# Reshaping a minibinder against bacterioferritin

The binder covered a mostly helical surface of bacterioferritin, a bacterial iron-storage protein. Hydrophobic side chains ran through this surface, with charged groups at its margins and a loop at one end.

Target sequence: MQGEAKVLQELNRILTRKLTAINQYFLHARMYKNWGFDVLNSTIYKASIEEMKHADVIIERLLFLGGIPNLQDLGKLYIGEDPREMLELDHKVQNADVEAIREAIQHCEQHRDYVTRDQLSTLLDQQEEHLDWLETQLDLINQLGISTYLQTKLHKES

Starting binder: MKEEKIEEVEKKLKELLGETPEELQRILRQMAEIDPDVMLVVIEALKDFDIDASFEDYEKFVKKVVKEYGVDAELFLNAFSEIVIFLRIKKAQ

The predicted pose of the binder on its target:
């Protein structure tokens, strides 16, 4: 099936963002693990895995629509030096990715590609959940201070 | 020392993947610097893996390999998935 050129372009733009986020979140998760912040390691590692699942959905849709996935424009990684900076950089990336999906949904509607729109809407919901989590962490840091916040992140206990 | 194993990993990845974007090369090297033995297991596991497999079969395969070889699960899954994604994209081109 042949998709609309603009829809294919938007899917590739989102794919590049997803591939970039996978690597940024993975490296941040490893840094949390190395420092012993097991709660942050677990959450951010899961976010990297969710980005992988999103990339798979986009690749499959691109191929179904006769598009060609593009790797040549992999984005820059924003790697922080401490947990507050890392959360701020992840927030920046996640916020930009949410906006990119919203723009892609608009183009899908304009070109009557409702299946792609619905698939992107599912990804958007999941990205908004992670964005909300990041904002909550940054708010907790502001309320508690970084040292008290990080004490709550040392151990993954039930 | 790890450096000889990292060079072996990089050589085998070049043979497996061919030309890769510079940013992908950087992340794969960082993964090899974390643990090159895990990367060697990834490379070997890819020889027997169908890159078009379902996500459920993918998860089962990853869990099986991680358990069998006793490797770092987070590193293995990320490295393996990154390479599978790249191979699927390259296959489409």

Every structure and binding outcome here was computed, not measured. Each design was compared with the parent sequence, meaning the best binder up to that point.

## 1. Design with S81R and I89M

Both replacements lay in the binder's fifth helix, where Ser81 touched target Met52 and Ile89 met target Ile59, Pro69 and Leu71. The variant's predicted interaction lost strength against the parent sequence.

Arg81 added a salt bridge to target Asp56, and Met89 reached target Leu15 and Leu19. These contacts did not explain the decline, although long, flexible side chains can be costly to immobilize.

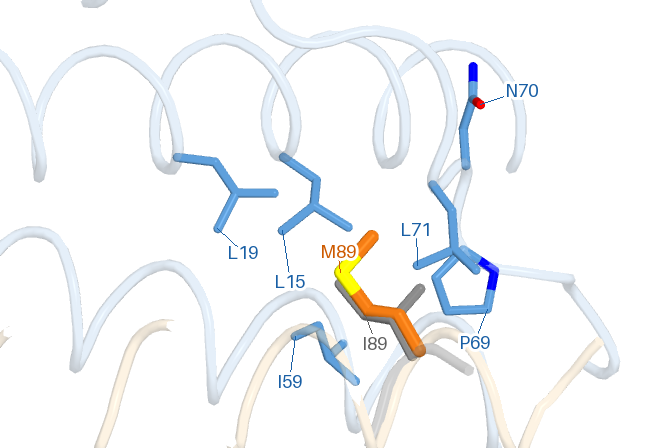
I89M near target Leu15, Leu19, Ile59, Pro69 and Leu71, with the old side chain gray, the new one orange and target residues blue. Only one of the repeated predictions is pictured each time, with dashes for its possible hydrogen bonds; the text follows the consensus of the predictions, so the two can differ.

## 2. Design with I34L and D72N

Ile34, in the binder's second helix, rested against target Phe26 and Arg30, while its loop residue Asp72 formed salt bridges with target Arg30 and Lys33. The predicted effect on affinity was strongly detrimental.

No reliable binding arrangement emerged, so new contacts could not be assigned. Removing a negative charge beside two positive side chains was a plausible cause, but Leu34 may have contributed.

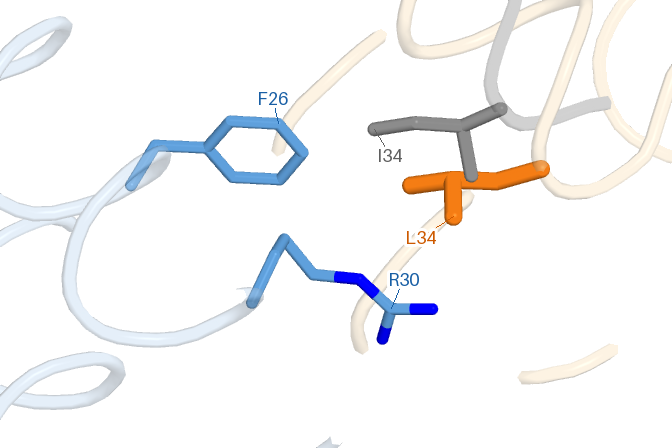
I34L with target Phe26 and Arg30.

## 3. Design with L24M and M31S

In the binder's second helix, Leu24 grazed target Leu74 and Met31 lay against target Phe26. The variant's modelled affinity probably sank below that of the parent sequence.

The binder docked differently, and neither new residue held a lasting contact. Small, polar serine was probably a poor cover for an aromatic ring.

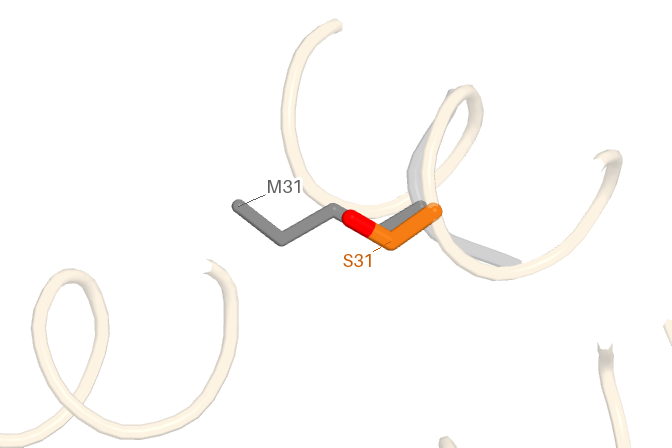
M31S, with the old binder overlaid on the new pose and no target residue near enough to draw.

## 4. Design with D72N and A73S

Binder Asp72 paired with target Arg30 and Lys33, and neighboring Ala73 brushed target Tyr45. According to the model, these replacements likely diminished binding greatly.

Asn72 only skimmed the two basic residues, while Ser73 remained marginal. Both designs containing D72N had now fared badly, suggesting that a neutral amide could not stand in for the carboxylate, though the replacement was never tested alone.

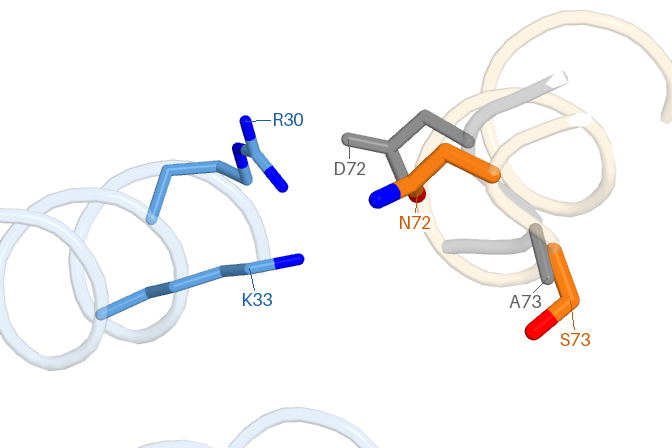
D72N and A73S with target Arg30 and Lys33.

## 5. Design with S81V and I85F

Binder Ser81 touched target Met52, and Ile85, one helical turn along, touched target Leu19. In comparison to the parent sequence, this binder showed a large gain in predicted affinity and became the new parent.

Val81 offered Met52 a nonpolar partner, while Phe85 spread across target Met52, Ala55, Asp56 and Ile59. Binder Leu77 also reached Met52. Better hydrophobic burial probably explained the gain, although the replacements' separate shares were unknown.

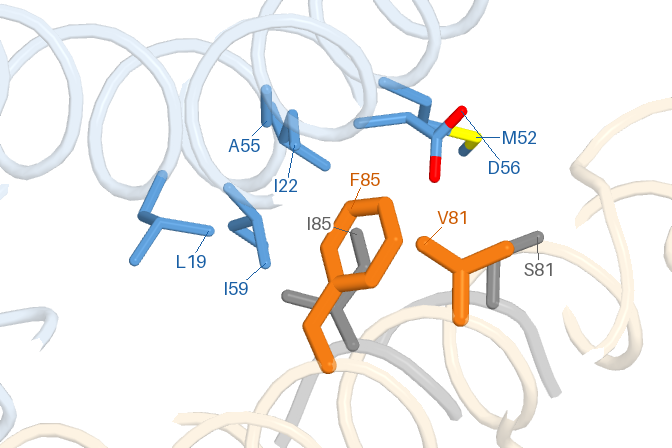
I85F and S81V with target Leu19, Ile22, Met52, Ala55, Asp56 and Ile59.

## 6. Design with I27H and R88Y

Ile27, in the binder's second helix, contacted target Asn23, and Arg88, in its fifth, formed a salt bridge with target Asp56. Under these replacements, computed affinity went down sharply.

The binder adopted another pose, with His27 making no steady contact and Tyr88 meeting target Leu19, Leu74 and Asn23. Losing the salt bridge, the aliphatic contact or both may have undone the original arrangement.

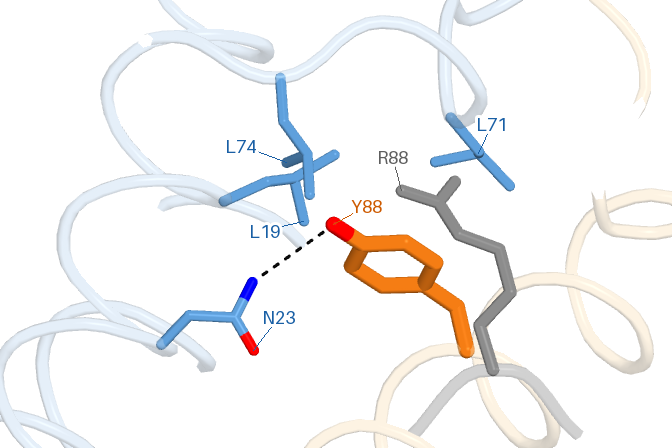
R88Y with target Leu19, Asn23, Leu71 and Leu74, the old binder overlaid on the new pose.

## 7. Design with I27L and E74K

Binder Ile27 touched target Asn23. Glu74, early in the binder's fifth helix, made a salt bridge to target Arg30, hydrogen-bonded to Asn41 and leaned on Tyr45. The predicted interaction lost much of the parent's strength.

Neither new residue engaged the target consistently, and binder Asp72 lost its bridge to target Lys33. Lysine was probably repelled by this basic patch, though the change at position 27 could also have mattered.

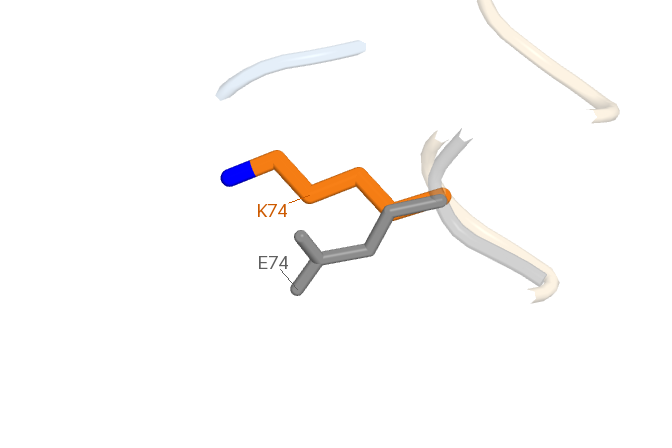
E74K, with the old binder superimposed on the new pose and no target residue within drawing range.

## 8. Design with E23D and F55I

Glu23, in the binder's second helix, touched target Leu74, and Phe55, in its fourth, covered target Met52, Lys53 and Asp56. The expected effect on affinity was severely detrimental.

Asp23 hydrogen-bonded to the backbone of Leu74 but sat close to target Asp73, while Ile55 retained only Asp56. Charge repulsion and the loss of the broad ring probably outweighed a new bridge from binder Glu59 to target Lys53.

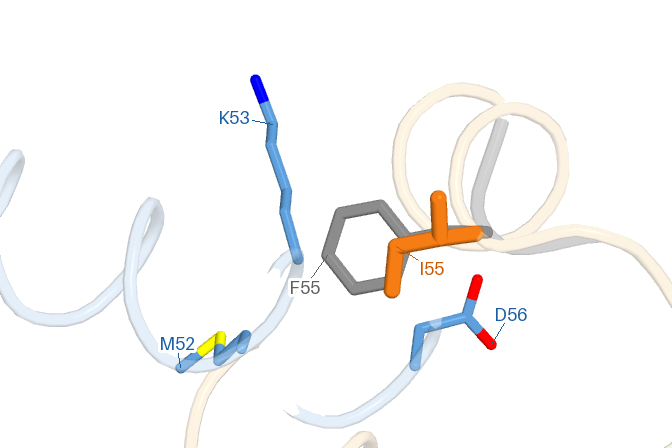
F55I with target Met52, Lys53 and Asp56.

## 9. Design with E74D and E82V

Binder Glu74 engaged target Arg30, Asn41 and Tyr45, and Glu82, on the same helix, hydrogen-bonded to target Asn23. Predicted affinity probably stayed level with the parent sequence, which was retained.

The shorter Asp74 gave up Arg30 and Asn41 but hydrogen-bonded to Tyr45. Val82 hardly reached Asn23, which bonded to binder Asn78 instead. These substitute bonds, along with the preserved charge at position 74, may have offset the losses.

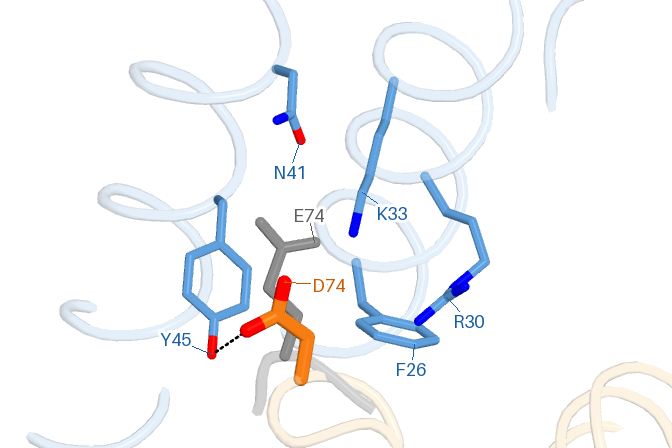
E74D with target Phe26, Arg30, Lys33, Asn41 and Tyr45.

## 10. Design with L77M and F85I

In the binder's fifth helix, Leu77 touched target Ile49 and Met52, and Phe85 covered target Met52, Ala55, Asp56 and Ile59. The model indicated that these replacements likely had no effect on binding, and neither was kept.

Met77 held only Ile49, while Ile85 met target Leu19 and Ile59. The aromatic ring thus appeared dispensable in this setting, hinting that Val81 accounted for much of the earlier gain, unless Met77 was compensating.

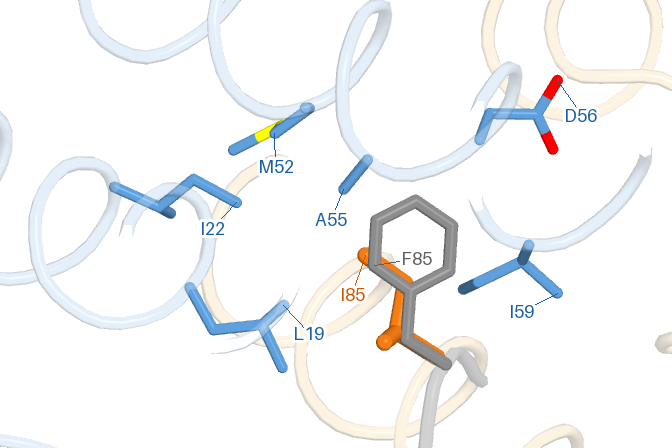
F85I with target Leu19, Ile22, Met52, Ala55, Asp56 and Ile59.

## 11. Design with E74T and F85L

Binder Glu74 contacted target Arg30, Asn41 and Tyr45, while Phe85 lay across target Met52, Ala55, Asp56 and Ile59. Compared with the parent sequence, this binder showed a large loss of predicted affinity.

Thr74 still touched Tyr45 but made only a hydrogen bond to Arg30, and Leu85 reached just target Leu19. Since aspartate at 74 and isoleucine at 85 had been tolerated, the missing charge, leucine's different shape or both were likely responsible.

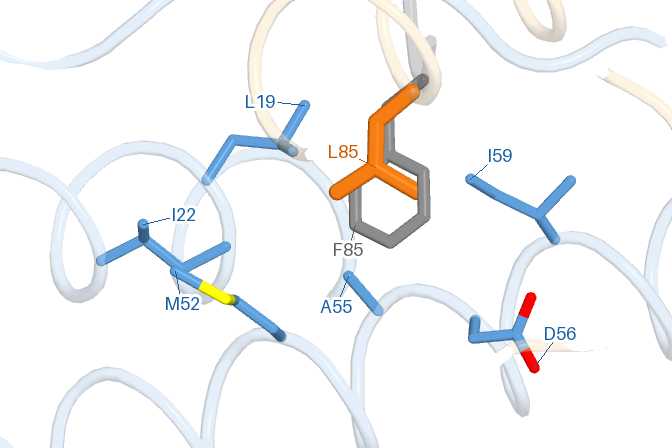
F85L with target Leu19, Ile22, Met52, Ala55, Asp56 and Ile59.

## 12. Design with M31F and E82T

In the current parent, Met31 only brushed target Asn23 and Phe26, and Glu82 hydrogen-bonded to Asn23. With these replacements, modelled affinity went down.

Phe31 settled against Phe26, and Thr82 preserved the hydrogen bond. Binder Glu74 exchanged its bond to target Asn41 for a salt bridge to Lys33. The contacts offered no clear explanation.

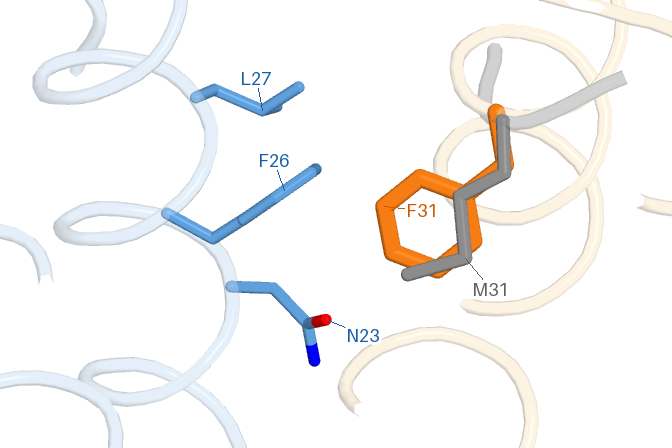
M31F with target Asn23, Phe26 and Leu27.

## 13. Design with E59R and E82Q

Glu59, in the binder's fourth helix, lay at the fringe of target Ile49 and Lys53, and Glu82 bonded to target Asn23. The variant's computed interaction was weaker than the parent's.

Gln82 kept the hydrogen bond, whereas Arg59 put a positive charge near Lys53. That repulsion was the more evident liability, although Gln82 could not be excluded.

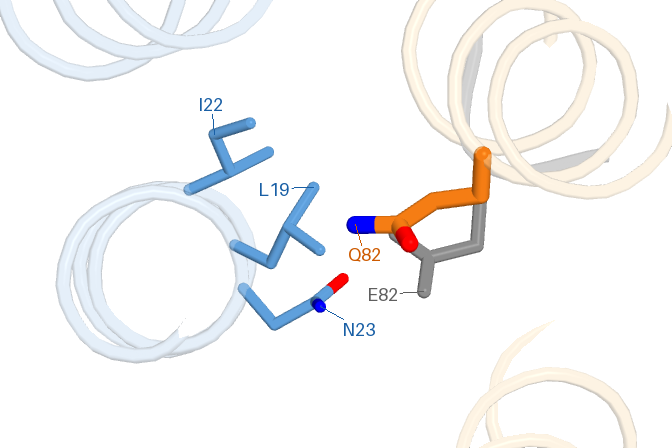
E82Q with target Leu19, Ile22 and Asn23.

## 14. Design with L77M and N78P

Binder Leu77 contacted target Ile49 and Met52. Adjacent Asn78 touched target Phe26 and Met52 and hydrogen-bonded to Ser48. The predicted effect on affinity was beneficial, and this design became the parent sequence.

Pro78 lost the hydrogen bond but nestled among Phe26, Met52 and target Tyr45, while Met77 made only glancing contacts. Binder Glu74 also gained a bridge to target Lys33. Proline often disrupts helices, but here its compact, nonpolar ring may have suited the surroundings better than an amide, though it was not tested alone.

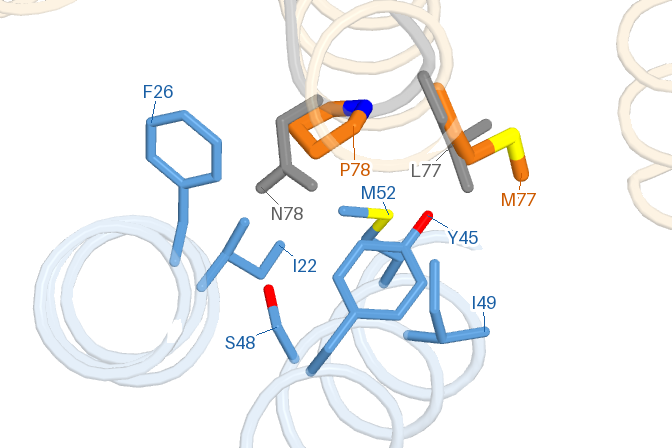
N78P and L77M with target Ile22, Phe26, Tyr45, Ser48, Ile49 and Met52.

## 15. Design with M31F and A73E

Binder Met31 now rested on target Phe26, and Ala73 grazed target Tyr45. The variant's expected affinity probably remained level with the parent's, so the parent stayed.

Phe31 maintained the Phe26 contact, and Glu73 hydrogen-bonded to Tyr45. However, binder Pro78 lost Tyr45 and Glu74 lost its bridge to target Lys33, so gains and losses may have cancelled.

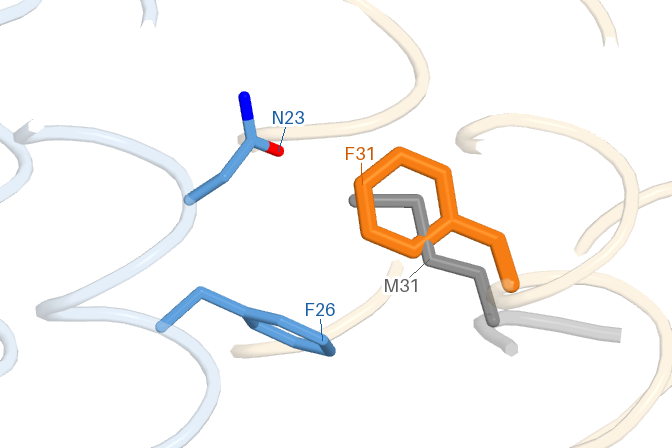
M31F with target Asn23 and Phe26.

## 16. Design with L46A and I89A

Leu46, in the binder's third helix, had no consistent target contact, while Ile89 touched target Ile59, Pro69 and Leu71. By the model's account, binding was likely unaffected, and the replacements were not adopted.

Ala46 stayed clear of the target, and Ala89 lost Ile59 but kept Pro69 and Leu71. A small side chain apparently sufficed beside this target loop.

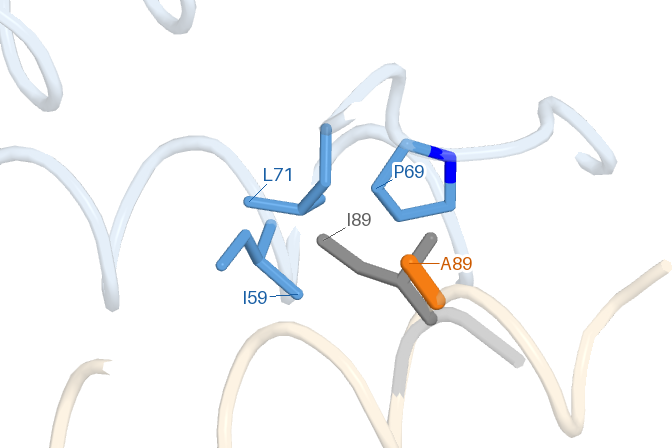
I89A with target Ile59, Pro69 and Leu71.

## 17. Design with I34F and E59S

Binder Ile34 lay against target Phe26 and Arg30, and Glu59 now formed a salt bridge with target Lys53. Relative to the parent sequence, this binder showed no change in predicted affinity and was set aside.

Phe34 extended to target Leu27 as well, while Ser59 lost contact. The added packing may have balanced the missing bridge, or both may have mattered little.

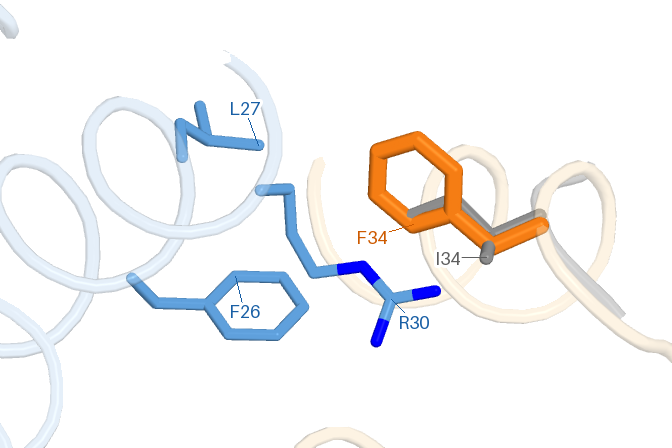
I34F with target Phe26, Leu27 and Arg30.

## What the target favors

The best binder was design 14, carrying L77M, N78P, S81V and I85F. Its interface was modelled with confidence, and its predicted affinity far exceeded that of the starting binder.

Final binder: MKEEKIEEVEKKLKELLGETPEELQRILRQMAEIDPDVMLVVIEALKDFDIDASFEDYEKFVKKVVKEYGVDAELFMPAFVEIVFFLRIKKAQ

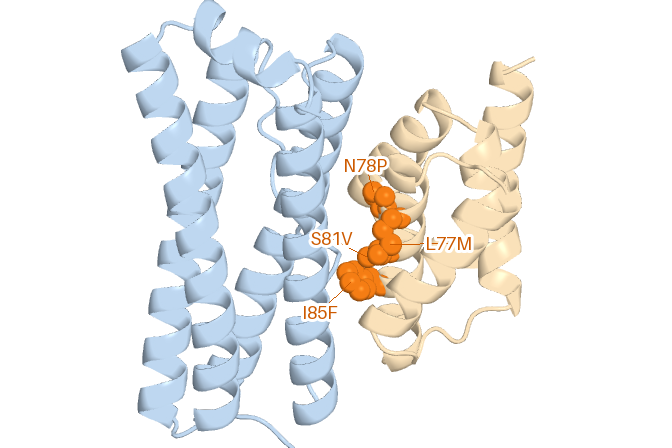
The final complex, with the target pale blue, the binder pale orange and side chains that differ from the start as orange spheres.

The predictions favored a hydrophobic stripe along the binder's fifth helix, with compact Pro78 and Val81 over target Met52 and phenylalanine or isoleucine at 85 reaching target Ile59. They also favored keeping binder Phe55 beside Met52, Ile27 near target Asn23, and large nonpolar residues at 31 and 34 against target Phe26. Binder position 89 tolerated a smaller side chain.

Around this core, the predictions preferred complementary charges: binder Asp72 and an acidic residue at 74 facing target Arg30 and Lys33, and binder Arg88 facing target Asp56. They argued against neutralizing those binder charges, placing like charges near target Arg30, Lys53 or Asp73, and putting serine against target Phe26. Because replacements came in pairs, these preferences remained inferences, and extra contacts alone did not ensure stronger predicted binding.